# Editing an antibody against a Rad52/22 family repair protein

Our target was a Rad52/22 family double-strand break repair protein from Bacillaceae: MEGRTFESILQQLQEAFPEEVVRKRKINDKVTYSYIEVDHYVERLNHVAGNTWSWLLQKEPVLYDKEVLVIGTLDIMGAKRDGIGTAPLKKQNGAATNLKYAIRSASQDALRDACDLFGMGWKNLKHVKKPREGTTLSSNSPTCQKCKTPIPDNQLEWLQKNRINLYFCENCVPAHLRK

Our starting binder was an antibody Fv, with these heavy and light chains: VH: QVQLVQSGAEVKKPGSSVKVSCKASGGTGSVNLIGWVRQAPGQGLEWVGSVYVDVGTTNYARKFQGRVTITADKSSNIAYMELTSLRFEDTAVYYCARAFLRIRDPRNFHLSYTMHVWGQGTTVTVSS VL: QSALTQPPSASGSPGQSVTISCTGTYNDVGFMNSVSWYQQHAGKVPKLMIFEVSKRPSGVPDRFSGSKSGNTASLTVSGLQAEDEADYYCSSYIDSLDIIVFGGGTKLTVL

The site combined target helices carrying Val38, Asp39, Val42 and a stretch from Leu99 to Leu111, strand residues around Trp55, and loops around Glu60 and Ala96. Heavy CDR-H3 lay against helices and strand, CDR-H1 and CDR-H2 met the loops, and light CDR-L3 faced target Lys100 and Arg104. Numbering runs sequentially along each chain, rather than by an antibody scheme.

Nothing here was measured: every structure and every effect on binding was predicted. Each round edited the best design so far, which we'll call the parent.

## Round 1: light D95E/D98E

We began with two light-chain aspartates, each lengthened to glutamate. Asp95 had formed salt bridges with target Lys100 and Arg104, and its backbone had hydrogen-bonded to Lys100. Asp98 had rested against that same lysine.

The variant's affinity was estimated to be lower than the parent's, so it was dropped. No reliable pose emerged. Since the charges were preserved, side-chain length may have mattered at one or both positions.

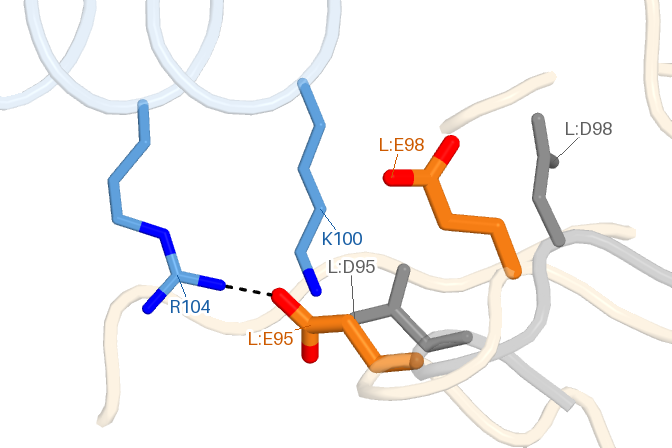
Light D95E/D98E beside target Lys100 and Arg104, with old side chains in gray, new ones in orange and target residues in blue. These views use one predicted model apiece and draw its polar contacts as dashes; the text counts only contacts that most of the models share.

## Round 2: heavy G29L/M115L

Next came two leucines. Heavy Gly29, in CDR-H1, had only grazed target Glu60, and heavy Met115, in CDR-H3, had made no lasting contact.

Introducing the pair was predicted to lower binding, and the parent stayed. The variant could not be placed with confidence, and such sparse original contacts did not explain the loss.

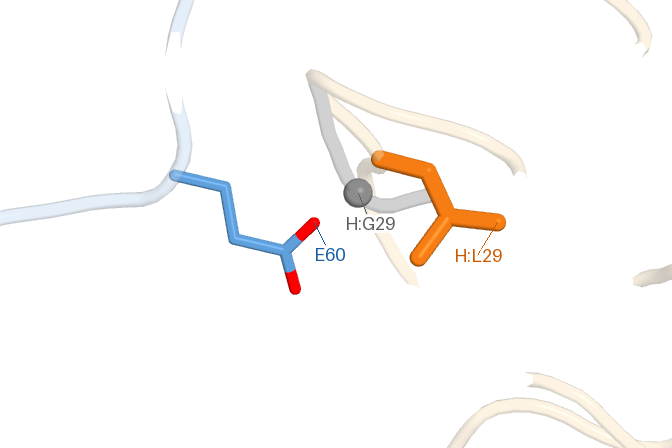
Heavy G29L near target Glu60.

## Round 3: heavy Y52F with light D95W/D98Q

Here heavy Tyr52, which had leaned on target Leu99 from CDR-H2, lost its hydroxyl. Light Asp95 and Asp98, beside target Lys100, became tryptophan and glutamine.

Against the parent, the prediction came out far worse, with no dependable pose, and we moved on without it. Stripping both negative charges from beside a lysine and an arginine was a plausible cause, although the tyrosine edit could have contributed.

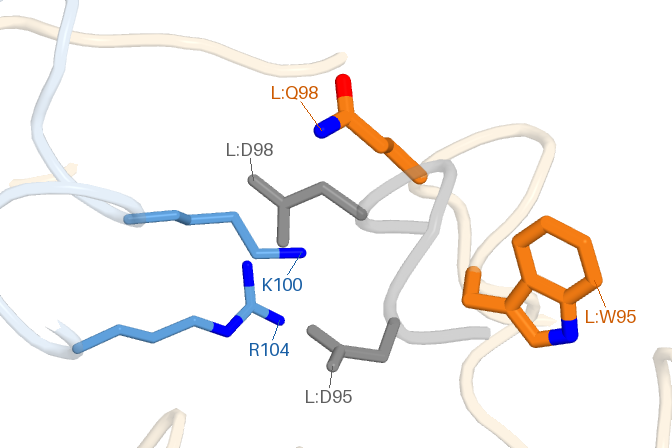
Light D95W/D98Q near target Lys100 and Arg104, with the variant laid onto the parent's pose.

## Round 4: heavy R98Q/F109A

Now consider two CDR-H3 residues. Heavy Arg98 had formed a salt bridge with target Glu60. Heavy Phe109 had lain against target Arg104, Ser107 and Gln108, its backbone hydrogen-bonded to Arg104.

In the model, this looked like a far worse binder than the parent and was discarded. Its position on the target was uncertain. Alanine could hardly cover the helix as a ring did, and glutamine could not form a salt bridge, but we could not separate those costs.

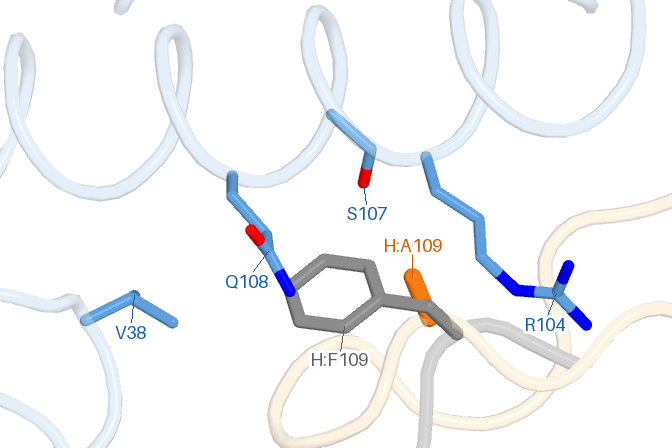
Heavy F109A with target Val38, Arg104, Ser107 and Gln108.

## Round 5: heavy L101P with light D95S

Heavy Leu101, which had brushed target Glu60, Pro61 and Ile103, became proline. Light Asp95, the salt-bridge partner of target Lys100 and Arg104, became serine.

In silico, affinity fell sharply, and the parent stood. No convincing pose was found. Proline may have distorted CDR-H3, while serine removed a useful charge. Light Asp95 had now been replaced three ways without gain, though never alone.

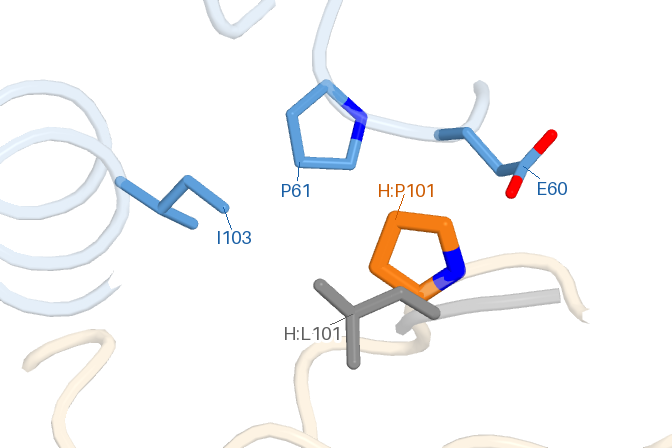
Heavy L101P near target Glu60, Pro61 and Ile103, with the variant laid onto the parent's pose.

## Round 6: heavy R102Q/R107P

This round replaced two CDR-H3 arginines. Heavy Arg102 had no regular partner on the target, while heavy Arg107 had rested on target Val42.

The variant's affinity was estimated to be far higher than the parent's, and it became the new parent. Heavy Pro107 sat against target Val38, Asp39 and Val42, while heavy Gln102 still made no steady contact. Heavy Leu101 gained packing on target Pro61, and heavy Leu111 on target Ile103. Heavy Val31 lost its packing on target Glu60 and Leu63, as did heavy Phe109 on target Arg104.

Proline's compact ring probably suited the two valines and may have stiffened the loop. Shedding positive charge near a basic helix could also have helped, so the credit belonged to the pair.

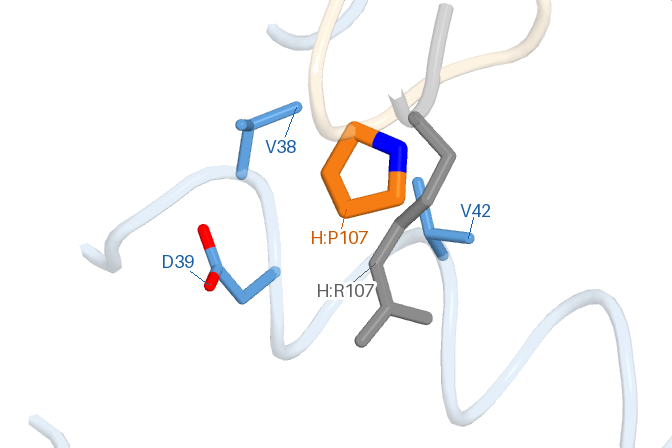
Heavy R107P with target Val38, Asp39 and Val42.

## Round 7: heavy V55Y/F109S

Heavy Val55, in CDR-H2, had touched target Leu63 and Ala96, with a backbone-to-backbone hydrogen bond to the latter. Heavy Phe109 now lay against target Trp55, Ser107, Gln108 and Leu111. They became tyrosine and serine.

Introducing these edits was predicted to lower binding greatly, so neither was kept. The pose was unresolved. Tyrosine may have crowded the target loops, and serine, like alanine before it, offered little of the phenyl ring's surface.

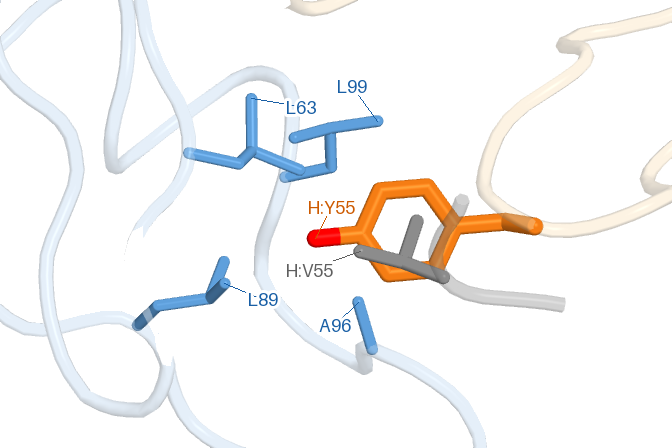
Heavy V55Y with target Leu63, Leu89, Ala96 and Leu99.

## Round 8: heavy V31L/V55I/P107Y

Three heavy side chains grew. Val31 had met target Pro61 through packing and a backbone hydrogen bond. Val55 had contacted target Leu63 and Ala96, and Pro107 had covered target Val38, Asp39 and Val42.

Set beside the parent, the computed result was far worse, and the parent remained. With no trustworthy pose, we could only suspect that the extra bulk fitted poorly somewhere, or that CDR-H3 missed proline's constraint.

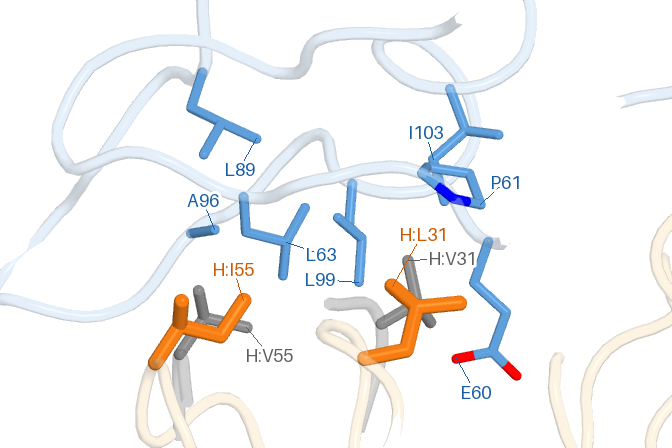
Heavy V31L/V55I among target residues including Pro61, Leu63, Ala96 and Leu99.

## Round 9: heavy A99R with light Y93W

We turned to the margins. Heavy Ala99 had just reached target Glu60, and light Tyr93 in this parent had only skimmed target Lys100.

The variant looked like a weaker binder in the model and was set aside. Heavy Arg99 only grazed Glu60, without a salt bridge, and light Trp93 held no steady contact. Heavy Leu111 also lost its packing on target Ile103. The larger side chains apparently disturbed their neighbours without gaining anything in return.

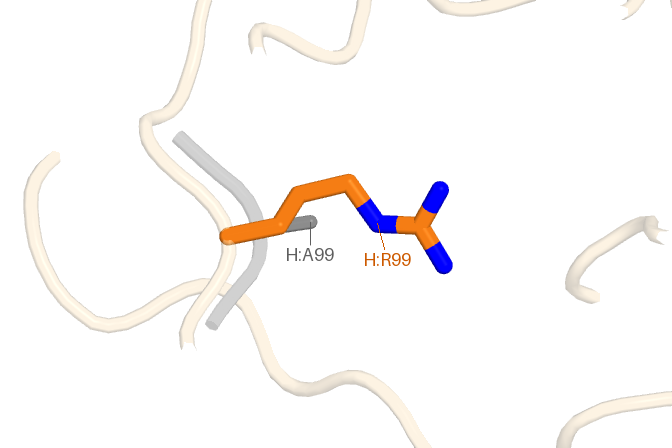
Heavy A99R, with no target residue close enough to be drawn.

## Round 10: heavy P107N/M115L

Heavy Pro107, seated on target Val38, Asp39 and Val42, became asparagine. Heavy Met115, still without a regular target partner, became leucine.

In silico, affinity dropped, and we kept the parent. Heavy Asn107 retained Val42 and hydrogen-bonded to target Asn46, but no longer packed on Val38 or Asp39. Heavy Phe109 regained target Arg104, while heavy Leu115 made no steady contact. The new hydrogen bond may have been a poor trade for proline's fit and rigidity. However, M115L had also been in round 2's losing variant and could share the blame.

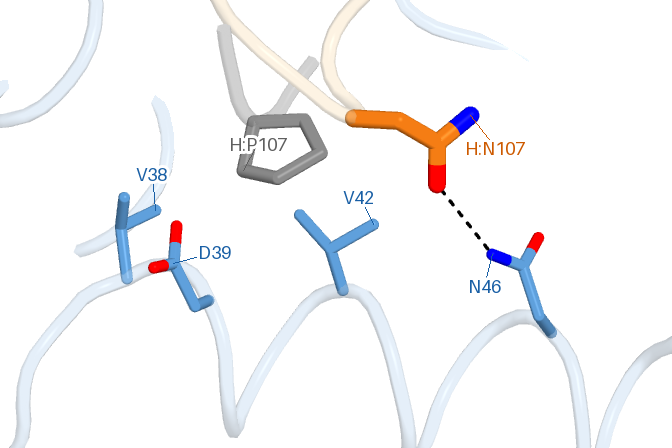
Heavy P107N with target Val38, Asp39, Val42 and Asn46.

## Round 11: heavy T57N/I103V/P106F

Heavy Thr57 had hydrogen-bonded to the backbone of target Ala96. In CDR-H3, heavy Ile103 had rested on target Leu57, and heavy Pro106 on target Trp53, Trp55 and Leu111.

The variant's affinity was estimated to exceed the parent's, and all three edits went forward. Heavy Asn57 preserved the hydrogen bond, and heavy Val103 touched target Leu57 and Ser107. Heavy Phe106 met both tryptophans and target Val42. Heavy Leu101 and Gln102 also settled against target Leu57, with Gln102 hydrogen-bonding to its backbone, while heavy Val55 let go of target Leu63 and Ala96.

A phenyl ring plausibly suited the tryptophans, and the smaller valine may have let the loop approach the strand, though no edit was tested alone.

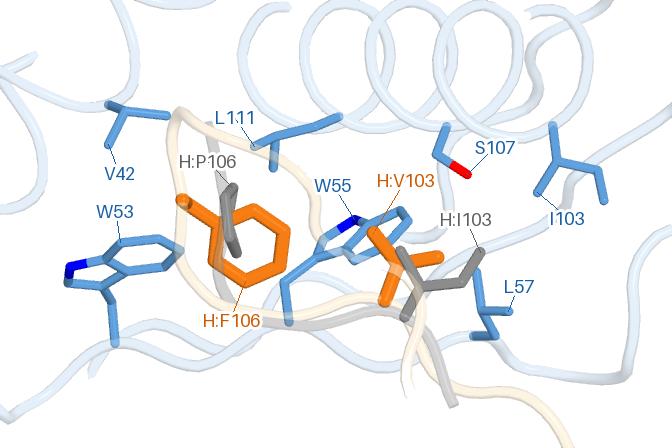
Heavy I103V/P106F with target residues including Val42, Trp53, Trp55, Leu57 and Ser107.

## Round 12: heavy G29V/D54N

In this parent, heavy Gly29 had made a backbone-to-backbone hydrogen bond with target Leu63. Heavy Asp54, in CDR-H2, had no consistent target contact.

Introducing the pair was predicted to lower binding, so the parent stayed. Heavy Val29 had no steady contact, and heavy Asn54 only brushed Leu63. The lost hydrogen bond or the lost charge might have mattered, but the contacts could not tell us which.

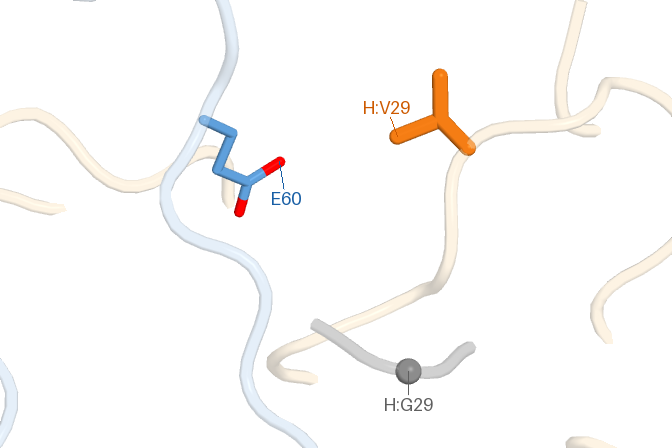
Heavy G29V near target Glu60, with the parent laid onto the variant's pose.

## Round 13: heavy S30R/F100Y/F109W

Heavy Ser30 had skirted the target loop from Glu60 to Leu63, and heavy Phe100 had grazed Glu60. Heavy Phe109 had packed against target Val38, Arg104, Ser107, Gln108 and Leu111, with its backbone hydrogen bond to Arg104.

Compared with the parent, predicted binding was far worse, and the variant was dropped. Heavy Trp109 kept those contacts, heavy Tyr100 packed on Glu60, and heavy Arg30 only brushed Glu60 and Val62. Heavy Val55 regained target Leu63. But look at the neighbours: heavy Pro107 lost target Asp39 and Val42, and heavy Leu101 lost a backbone hydrogen bond to Glu60. The larger rings may have kept their own footing while displacing the surrounding loop.

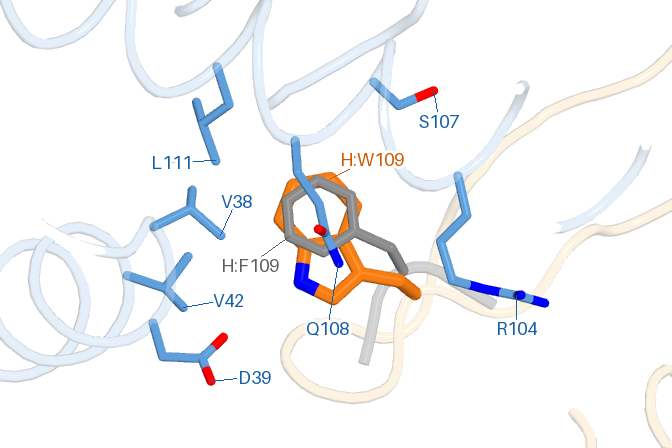
Heavy F109W with target residues including Val38, Arg104, Ser107, Gln108 and Leu111.

## Round 14: heavy S30L/Y52L/F109I

Three heavy residues became aliphatic: Ser30 beside the target's Glu60 loop, Tyr52 on target Leu99, and Phe109 against target Val38 and the helix bearing Arg104.

This looked like a much poorer binder in the model, with no reliable pose, and was not kept. Isoleucine was hydrophobic but lacked a flat face. Every variant replacing heavy Phe109, whether smaller or larger, had fared far worse, suggesting a need for its particular shape, although each carried other edits.

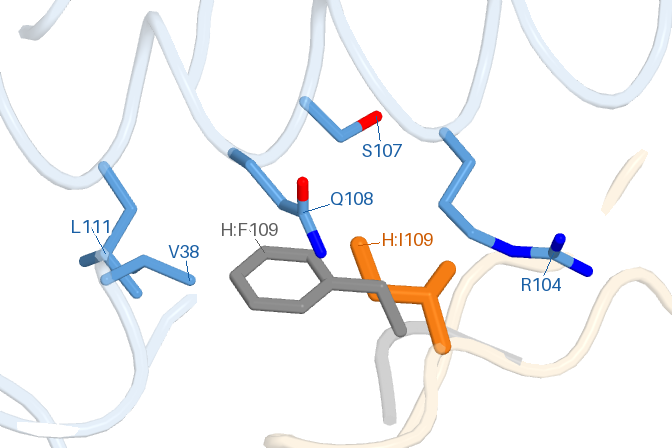
Heavy F109I with target Val38, Arg104, Ser107, Gln108 and Leu111.

## Round 15: heavy G29V/R104L

Heavy Gly29, backbone-bonded to target Leu63, again became valine. This time heavy Arg104, which had hydrogen-bonded to the backbone of target Trp55, became leucine.

In silico, affinity rose above the parent's, and both edits were kept. Heavy Val29 packed on target Glu60, while heavy Leu104 made no steady contact. Heavy Val55 regained target Ala96, and light Asp98 formed a salt bridge with target Lys100. Heavy Arg98 lost its salt bridge to Glu60, heavy Leu101 its packing on target Ile103, and heavy Gln102 its hydrogen bond to target Leu57.

Round 12 had put G29V on the same parent with the opposite result, so the companion edits mattered. R104L may have helped through charge or loop shape, but D54N may equally have masked a benefit from valine.

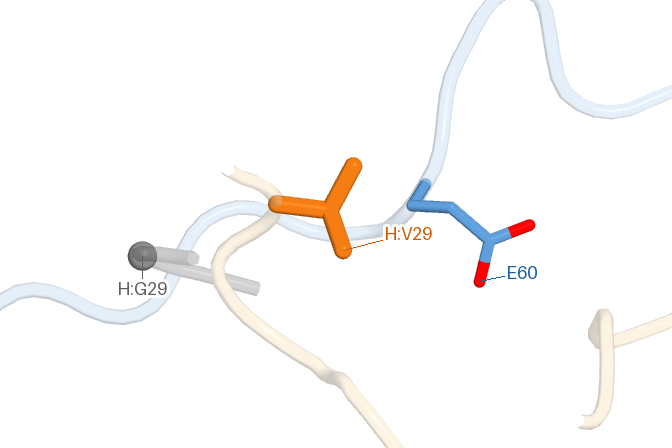
Heavy G29V beside target Glu60, with the parent laid onto the variant's pose.

## What the predictions favored

The best design came from round 15 and carried heavy G29V/T57N/R102Q/I103V/R104L/P106F/R107P, with the light chain unchanged. It was predicted to bind far better than the start, with a confidently modelled interface.

Here is its sequence: VH: QVQLVQSGAEVKKPGSSVKVSCKASGGTVSVNLIGWVRQAPGQGLEWVGSVYVDVGNTNYARKFQGRVTITADKSSNIAYMELTSLRFEDTAVYYCARAFLQVLDFPNFHLSYTMHVWGQGTTVTVSS VL: QSALTQPPSASGSPGQSVTISCTGTYNDVGFMNSVSWYQQHAGKVPKLMIFEVSKRPSGVPDRFSGSKSGNTASLTVSGLQAEDEADYYCSSYIDSLDIIVFGGGTKLTVL

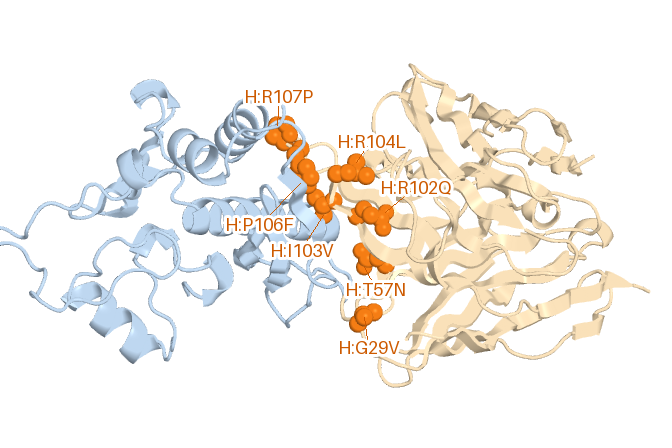
The whole final complex, with the target in pale blue, the binder in pale orange and side chains that differ from the start as orange spheres.

So what did this target want? Because edits always came in groups, each preference is an inference. The predictions favored a well-fitted, largely nonpolar CDR-H3: heavy Phe109 against the helices, Phe106 on target Trp53 and Trp55, and a compact Pro107 on target Val42. Aliphatic heavy Leu101 and Val103 covered target Leu57, while heavy Leu111 met target Lys100 and Ile103.

Around that core, they favored short acidic side chains at light 95 and 98, facing the target's Lys100 and Arg104 patch. They retained heavy Tyr52 on target Leu99, valines at heavy 31 and 55 against the loops, and a hydrogen-bond donor at heavy 57 for the backbone of target Ala96.

They argued against replacing heavy Phe109 or light Asp95, enlarging heavy Val55, or adding arginines near target Glu60. Two of the three predicted gains removed CDR-H3 arginines, so positive charge in that loop was worth questioning even where it made a contact.